Q: The target is a glutaredoxin-like 8.6 kDa protein from Clostridium pasteurianum: MIKIYSTPTCPWCKKTKEYLKSKNIDFVDVNVADDMKEREEMRSLSKQSGVPVINIDGNIIVGFNKAEIDKLIEK

The starting binder is a nanobody: QVQLVESGGGLVQAGGSLRLSCAASGRTSSIGAMGWYRQAPGKQRELVAAINDGGIIDYGDFVKGRFTISRGNAKNTVYLQMNSLSVEDTAVYYCAAARFWFPGEPLYDVEDMDYWGQGTQVTVSS

Co-folded model of the target and the binder:
Amino acid sequence: MIKIYSTPTCPWCKKTKEYLKSKNIDFVDVNVADDMKEREEMRSLSKQSGVPVINIDGNIIVGFNKAEIDKLIEK
Amino acid sequence: QVQLVESGGGLVQAGGSLRLSCAASGRTSSIGAMGWYRQAPGKQRELVAAINDGGIIDYGDFVKGRFTISRGNAKNTVYLQMNSLSVEDTAVYYCAAARFWFPGEPLYDVEDMDYWGQGTQVTVSS
Repeated sequence: MIKIYSTPTCPWCKKTKEYLKSKNIDFVDVNVADDMKEREEMRSLSKQSGVPVINIDGNIIVGFNKAEIDKLIEK
Repeated sequence: QVQLVESGGGLVQAGGSLRLSCAASGRTSSIGAMGWYRQAPGKQRELVAAINDGGIIDYGDFVKGRFTISRGNAKNTVYLQMNSLSVEDTAVYYCAAARFWFPGEPLYDVEDMDYWGQGTQVTVSS
């Protein structure tokens, strides 16, 4: 289960989604600019308000960190 | 919504110090970053300092260690301690806040800020 917390104007959120799509990986995308409940979930998981926040099977990544993402999706 | 009110501006002699304050009210739980910008006549608004809820602080290059941004205990207030002021620091100083910030990006752009104060004048005399 991969979940991305994003906003519509976030450039690295777009790049993160494009990267996962290029790898043929399914994910749930939530818009935290419009959804206060999801925004609070993001803040609870990551303890901060930077976007994107990526949850890969309970592992939280803040920002587009390709190396960390690759490590988690390999298996 | 969020409202931002600056205070602490005024006239100071070169080499002196000022401390600016910015108080946020309204839906302040939505604020992820706060900071200070300045605009001198005929110049564009530029970042002075910003602090975010990820523990990251950024300063404009011209600050060179002279200014320090900090957050108050209540988290709805930020301060800018300005030391070693020169006439080149004369400007209107604006408080700004954003709901989100972008890890790995350079300094905060003016367009990334969601809320702005009315500004407070700082004038440095020689």

Where is the site?

A: It spans target loop residues T7, T9, C10, V32, Q48 to V51 and G63, helical P11, W12, M36, R39, M42 and R43, and strand residue V62. All structures and outcomes here are computed, not measured.

Q: What does G32->Q/W101->Y do, in the binder's CDR1 and CDR3?

A: The starting design, our baseline, has no reliable placement, so its contacts are unknown. The mutant underperforms in silico. It is also unplaced, leaving the loss unexplained.

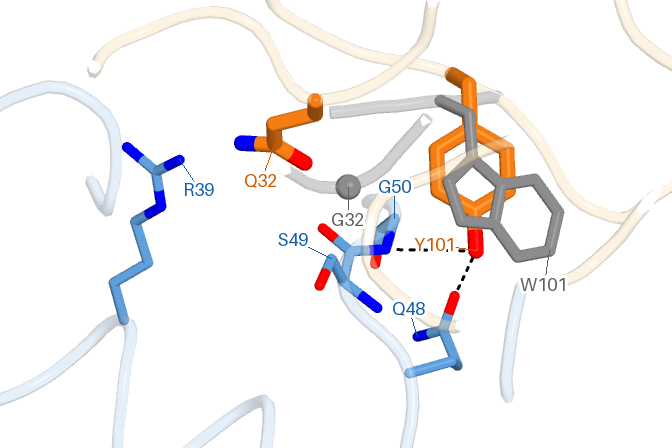
G32->Q/W101->Y, with old side chains gray, new ones orange, and target R39, Q48, S49 and G50 blue. Each close-up shows one of several predicted models, with close polar atoms joined by dashes; some don't hold up in repeat predictions, and the text doesn't count them.

Q: And F102->Y, in CDR3?

A: The added hydroxyl is predicted to be neutral, and the pose stays uncertain.

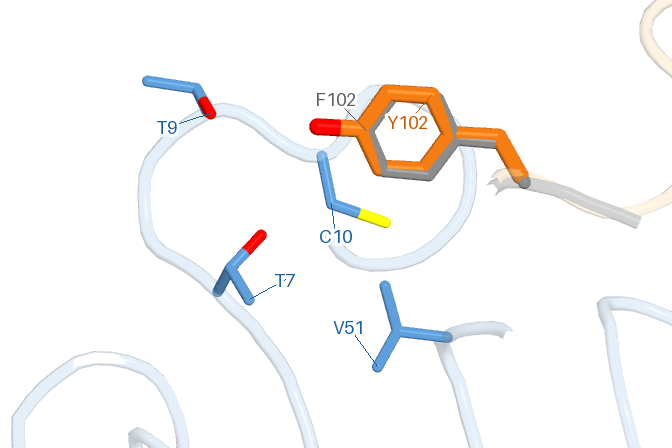
F102->Y with target T7, T9, C10 and V51.

Q: What about W101->Y/P103->A?

A: This CDR3 pair ties with the baseline by the score, again without settling on the target.

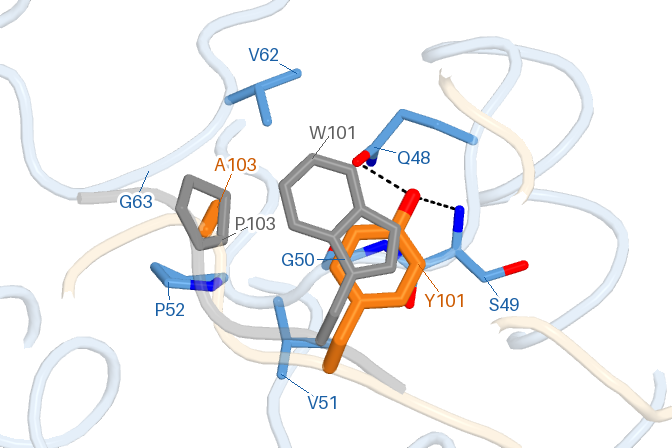
W101->Y/P103->A with target Q48 to P52, V62 and G63.

Q: And S29->F/W101->Y?

A: Adding a CDR1 aromatic alongside the tyrosine brings no predicted change and no dependable pose. The start remains the baseline.

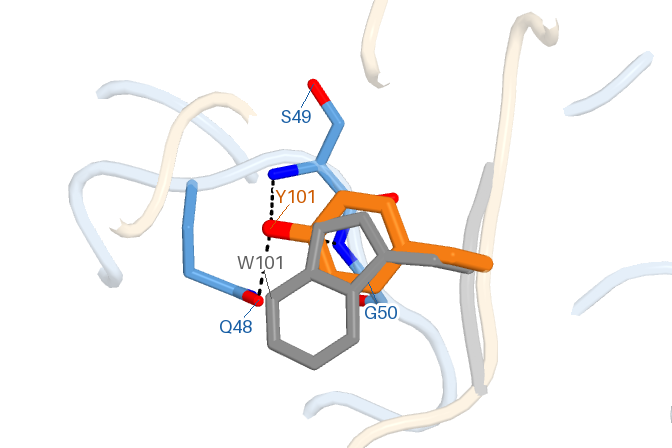
W101->Y with target Q48, S49 and G50.

Q: How does P103->V/L107->I fare?

A: These CDR3 mutations give a large predicted gain and become the baseline. A pose emerges: binder V103 rests against target G50, V51, V62 and G63, making a backbone-to-backbone hydrogen bond with V51. Binder I107 has no lasting target contact. Valine has the backbone NH that proline lacks and is the likelier cause, though neither mutation is isolated.

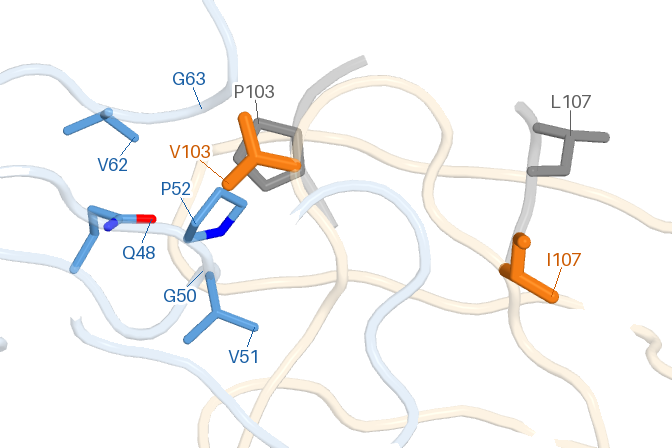
P103->V/L107->I with target G50, V51, V62 and G63.

Q: What about F100->I/V103->P?

A: Binder F100, in CDR3, touches target T7, V32, A33, R39 and M42, while V103 makes that backbone bond. The mutant is far inferior by the score and loses its defined pose. Proline probably disrupts the backbone pairing, but the two effects cannot be separated here.

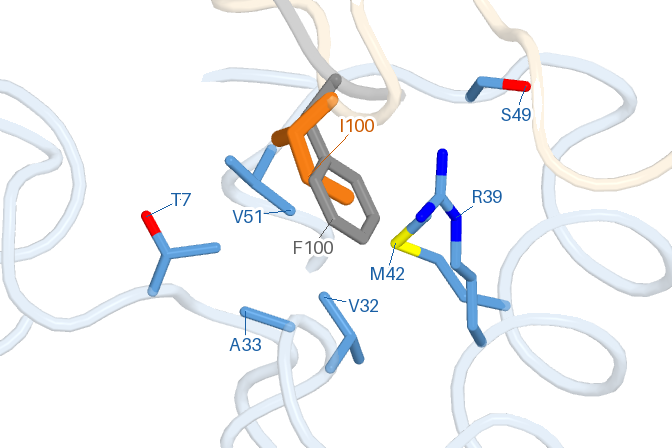
F100->I with target T7, V32, A33, R39 and M42.

Q: And D53->S/V103->F?

A: Binder D53, in CDR2, lies against target Q48 and S49 and hydrogen-bonds to S49; binder V103 covers the patch around target V51. The predicted loss is large, with no trustworthy placement. Serine may be too short for those bonds, or phenylalanine too bulky for the patch.

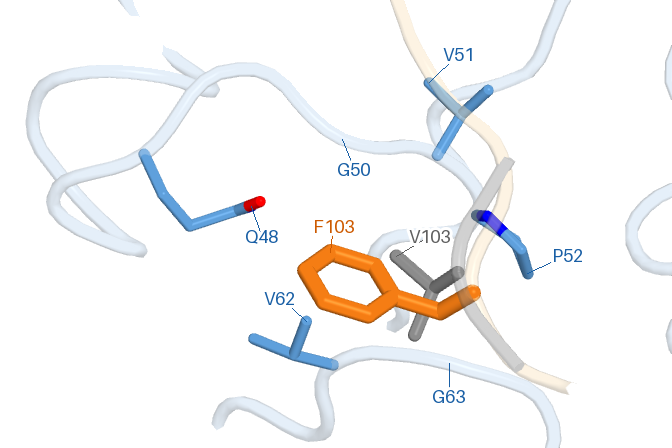
V103->F with target G50, V51, V62 and G63.

Q: What does F102->Y do on this baseline?

A: Binder F102 sits against target T9, C10, P11 and V51. The mutation is predicted to be neutral and is not kept. Tyrosine hydrogen-bonds to T9 and retains the other contacts. Binder S29 gains a backbone hydrogen bond to target R39, and binder D53 a salt bridge with target R43. These polar contacts may only repay the cost of shedding water.

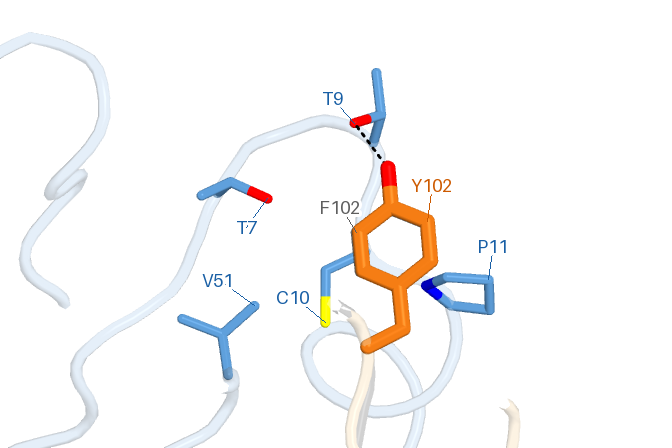
F102->Y with target T9, C10, P11 and V51.

Q: How about F100->I/D109->Y, both in CDR3?

A: Binder F100 occupies the patch around target V32 and R39, while D109 has no persistent target partner. The mutant outperforms the baseline in silico and replaces it. Binder I100 meets target V32, R39 and V51, and Y109 stays unengaged. The backbones of binder S30 and R99 gain hydrogen bonds to target R43, and binder W101 pairs with target S49's backbone. Binder S29, R99 and V103 lose contacts with target R43, A33 and V62, respectively. The smaller isoleucine may seat the loop better, though Y109 could contribute.

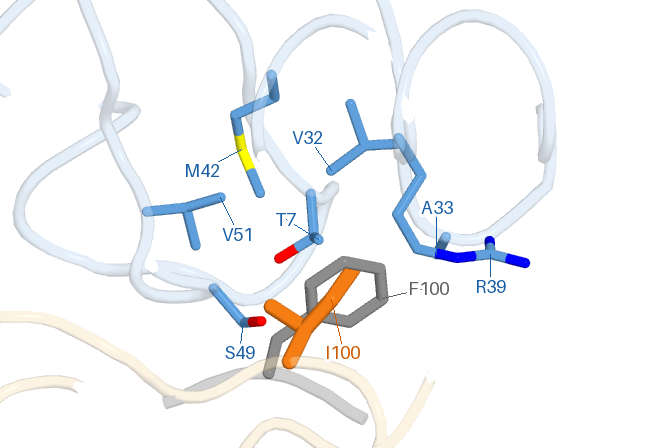
F100->I with target V32, R39, S49 and V51.

Q: And R99->M, in CDR3?

A: Binder R99 bonds through its backbone to target R43, but holds a positive charge near target R39. The mutant is slightly superior by the score and becomes the baseline. Methionine keeps the bond and leans on R39, plausibly easing repulsion.

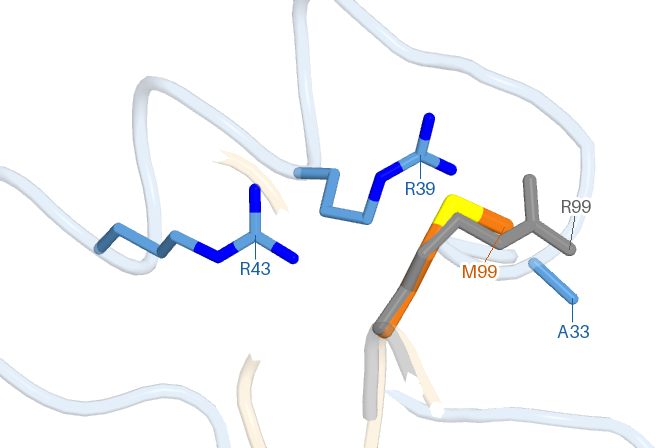
R99->M with target A33, R39 and R43.

Q: What comes of M99->R/F102->Y?

A: Binder M99 contacts target R39 and R43, and binder F102 covers target T9 to P11 and V51. The result is level in silico, so the baseline stands. Arginine restores the like-charge pairing but adds a hydrogen bond to target A33's backbone. Tyrosine bonds to target T9 but leaves P11, and binder I100 picks up target T7. These changes may cancel.

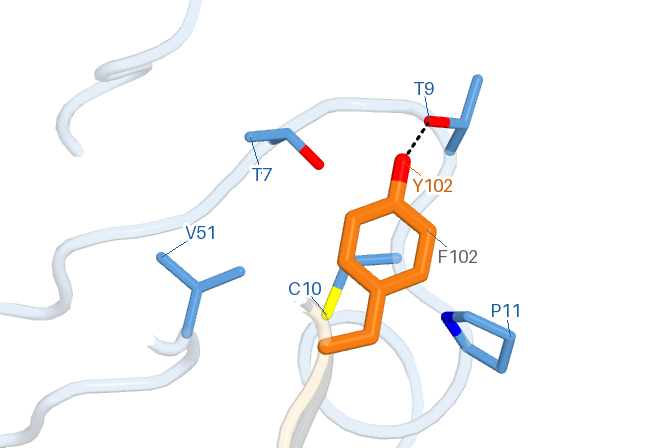
F102->Y with target T7, T9, C10, P11 and V51.

Q: And S30->E/D53->L?

A: Binder S30, in CDR1, bonds through its backbone to target R43, and binder D53 bonds to target S49. The pair is predicted to be strongly deleterious, and the pose becomes unreliable. Leucine, although similar in size, cannot make aspartate's side-chain hydrogen bonds, but glutamate may share the blame.

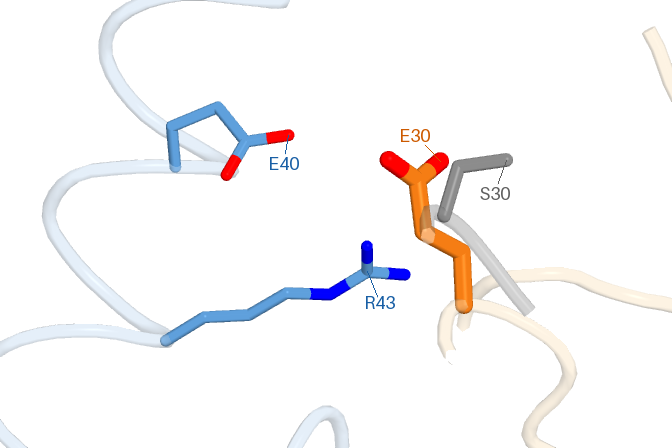
S30->E with target E40 and R43.

Q: What about W101->L?

A: Binder W101 lies over target S49 and G50, pairing its backbone with those of S49 and V51. The mutant underperforms badly in silico and cannot be placed with confidence. Leucine offers the same backbone groups, so the broad ring probably helps hold them in register.

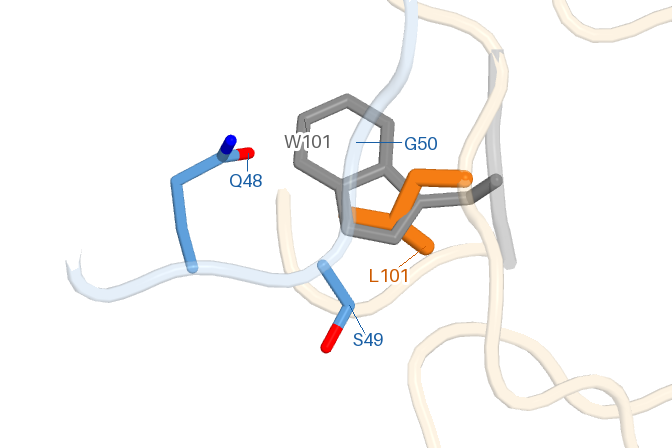
W101->L with target Q48, S49 and G50.

Q: And I100->F?

A: Binder I100 touches target V32, R39 and V51. Reverting it is a predicted loss. Phenylalanine meets target T7 and A33 instead, and binder S30 and M99 lose their bonds to target R43. New contacts from binder S29, S30 and M99 to target R43, R39 and M36, respectively, apparently do not compensate. This lone mutation supports a real contribution from isoleucine, probably through its shape.

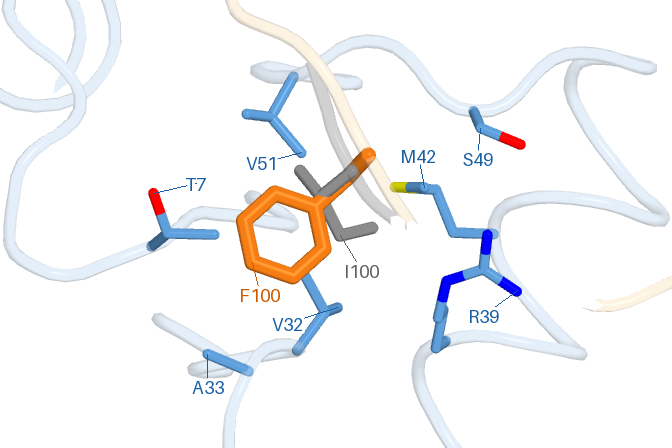
I100->F with target T7, V32, A33, R39 and V51.

Q: Which design is best overall?

A: The one carrying R99->M/F100->I/P103->V/L107->I/D109->Y: QVQLVESGGGLVQAGGSLRLSCAASGRTSSIGAMGWYRQAPGKQRELVAAINDGGIIDYGDFVKGRFTISRGNAKNTVYLQMNSLSVEDTAVYYCAAAMIWFVGEPIYYVEDMDYWGQGTQVTVSS

It far outperforms the start in silico, with moderate confidence in its predicted interface.

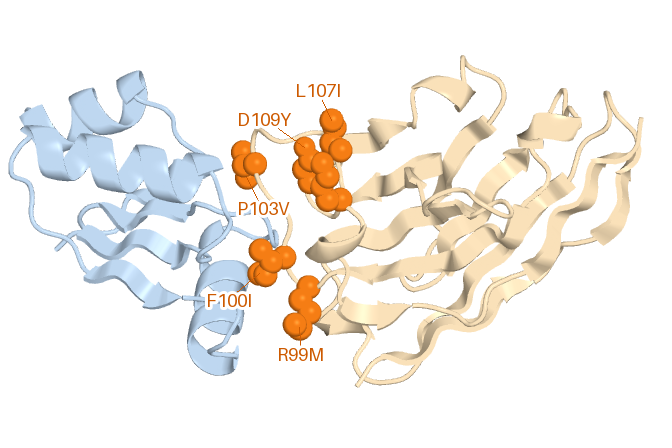
The final complex, with target pale blue, binder pale orange and mutated side chains as orange spheres.

Q: What does this target want from a binder?

A: The predictions favor a hydrophobic CDR3 stretch at binder positions 99 to 103, pairing its backbone with target S49 and V51. They prefer methionine slightly over arginine at 99, isoleucine over phenylalanine at 100, and tryptophan at 101. Either phenylalanine or tyrosine suits 102, and compact valine appears to suit 103. Binder D53 adds hydrogen bonds to target S49, and binder S30's backbone engages target R43.

They argue against leucine at binder 101. Proline or phenylalanine at 103 and replacing D53 also look unfavorable, though that evidence comes only from paired mutations.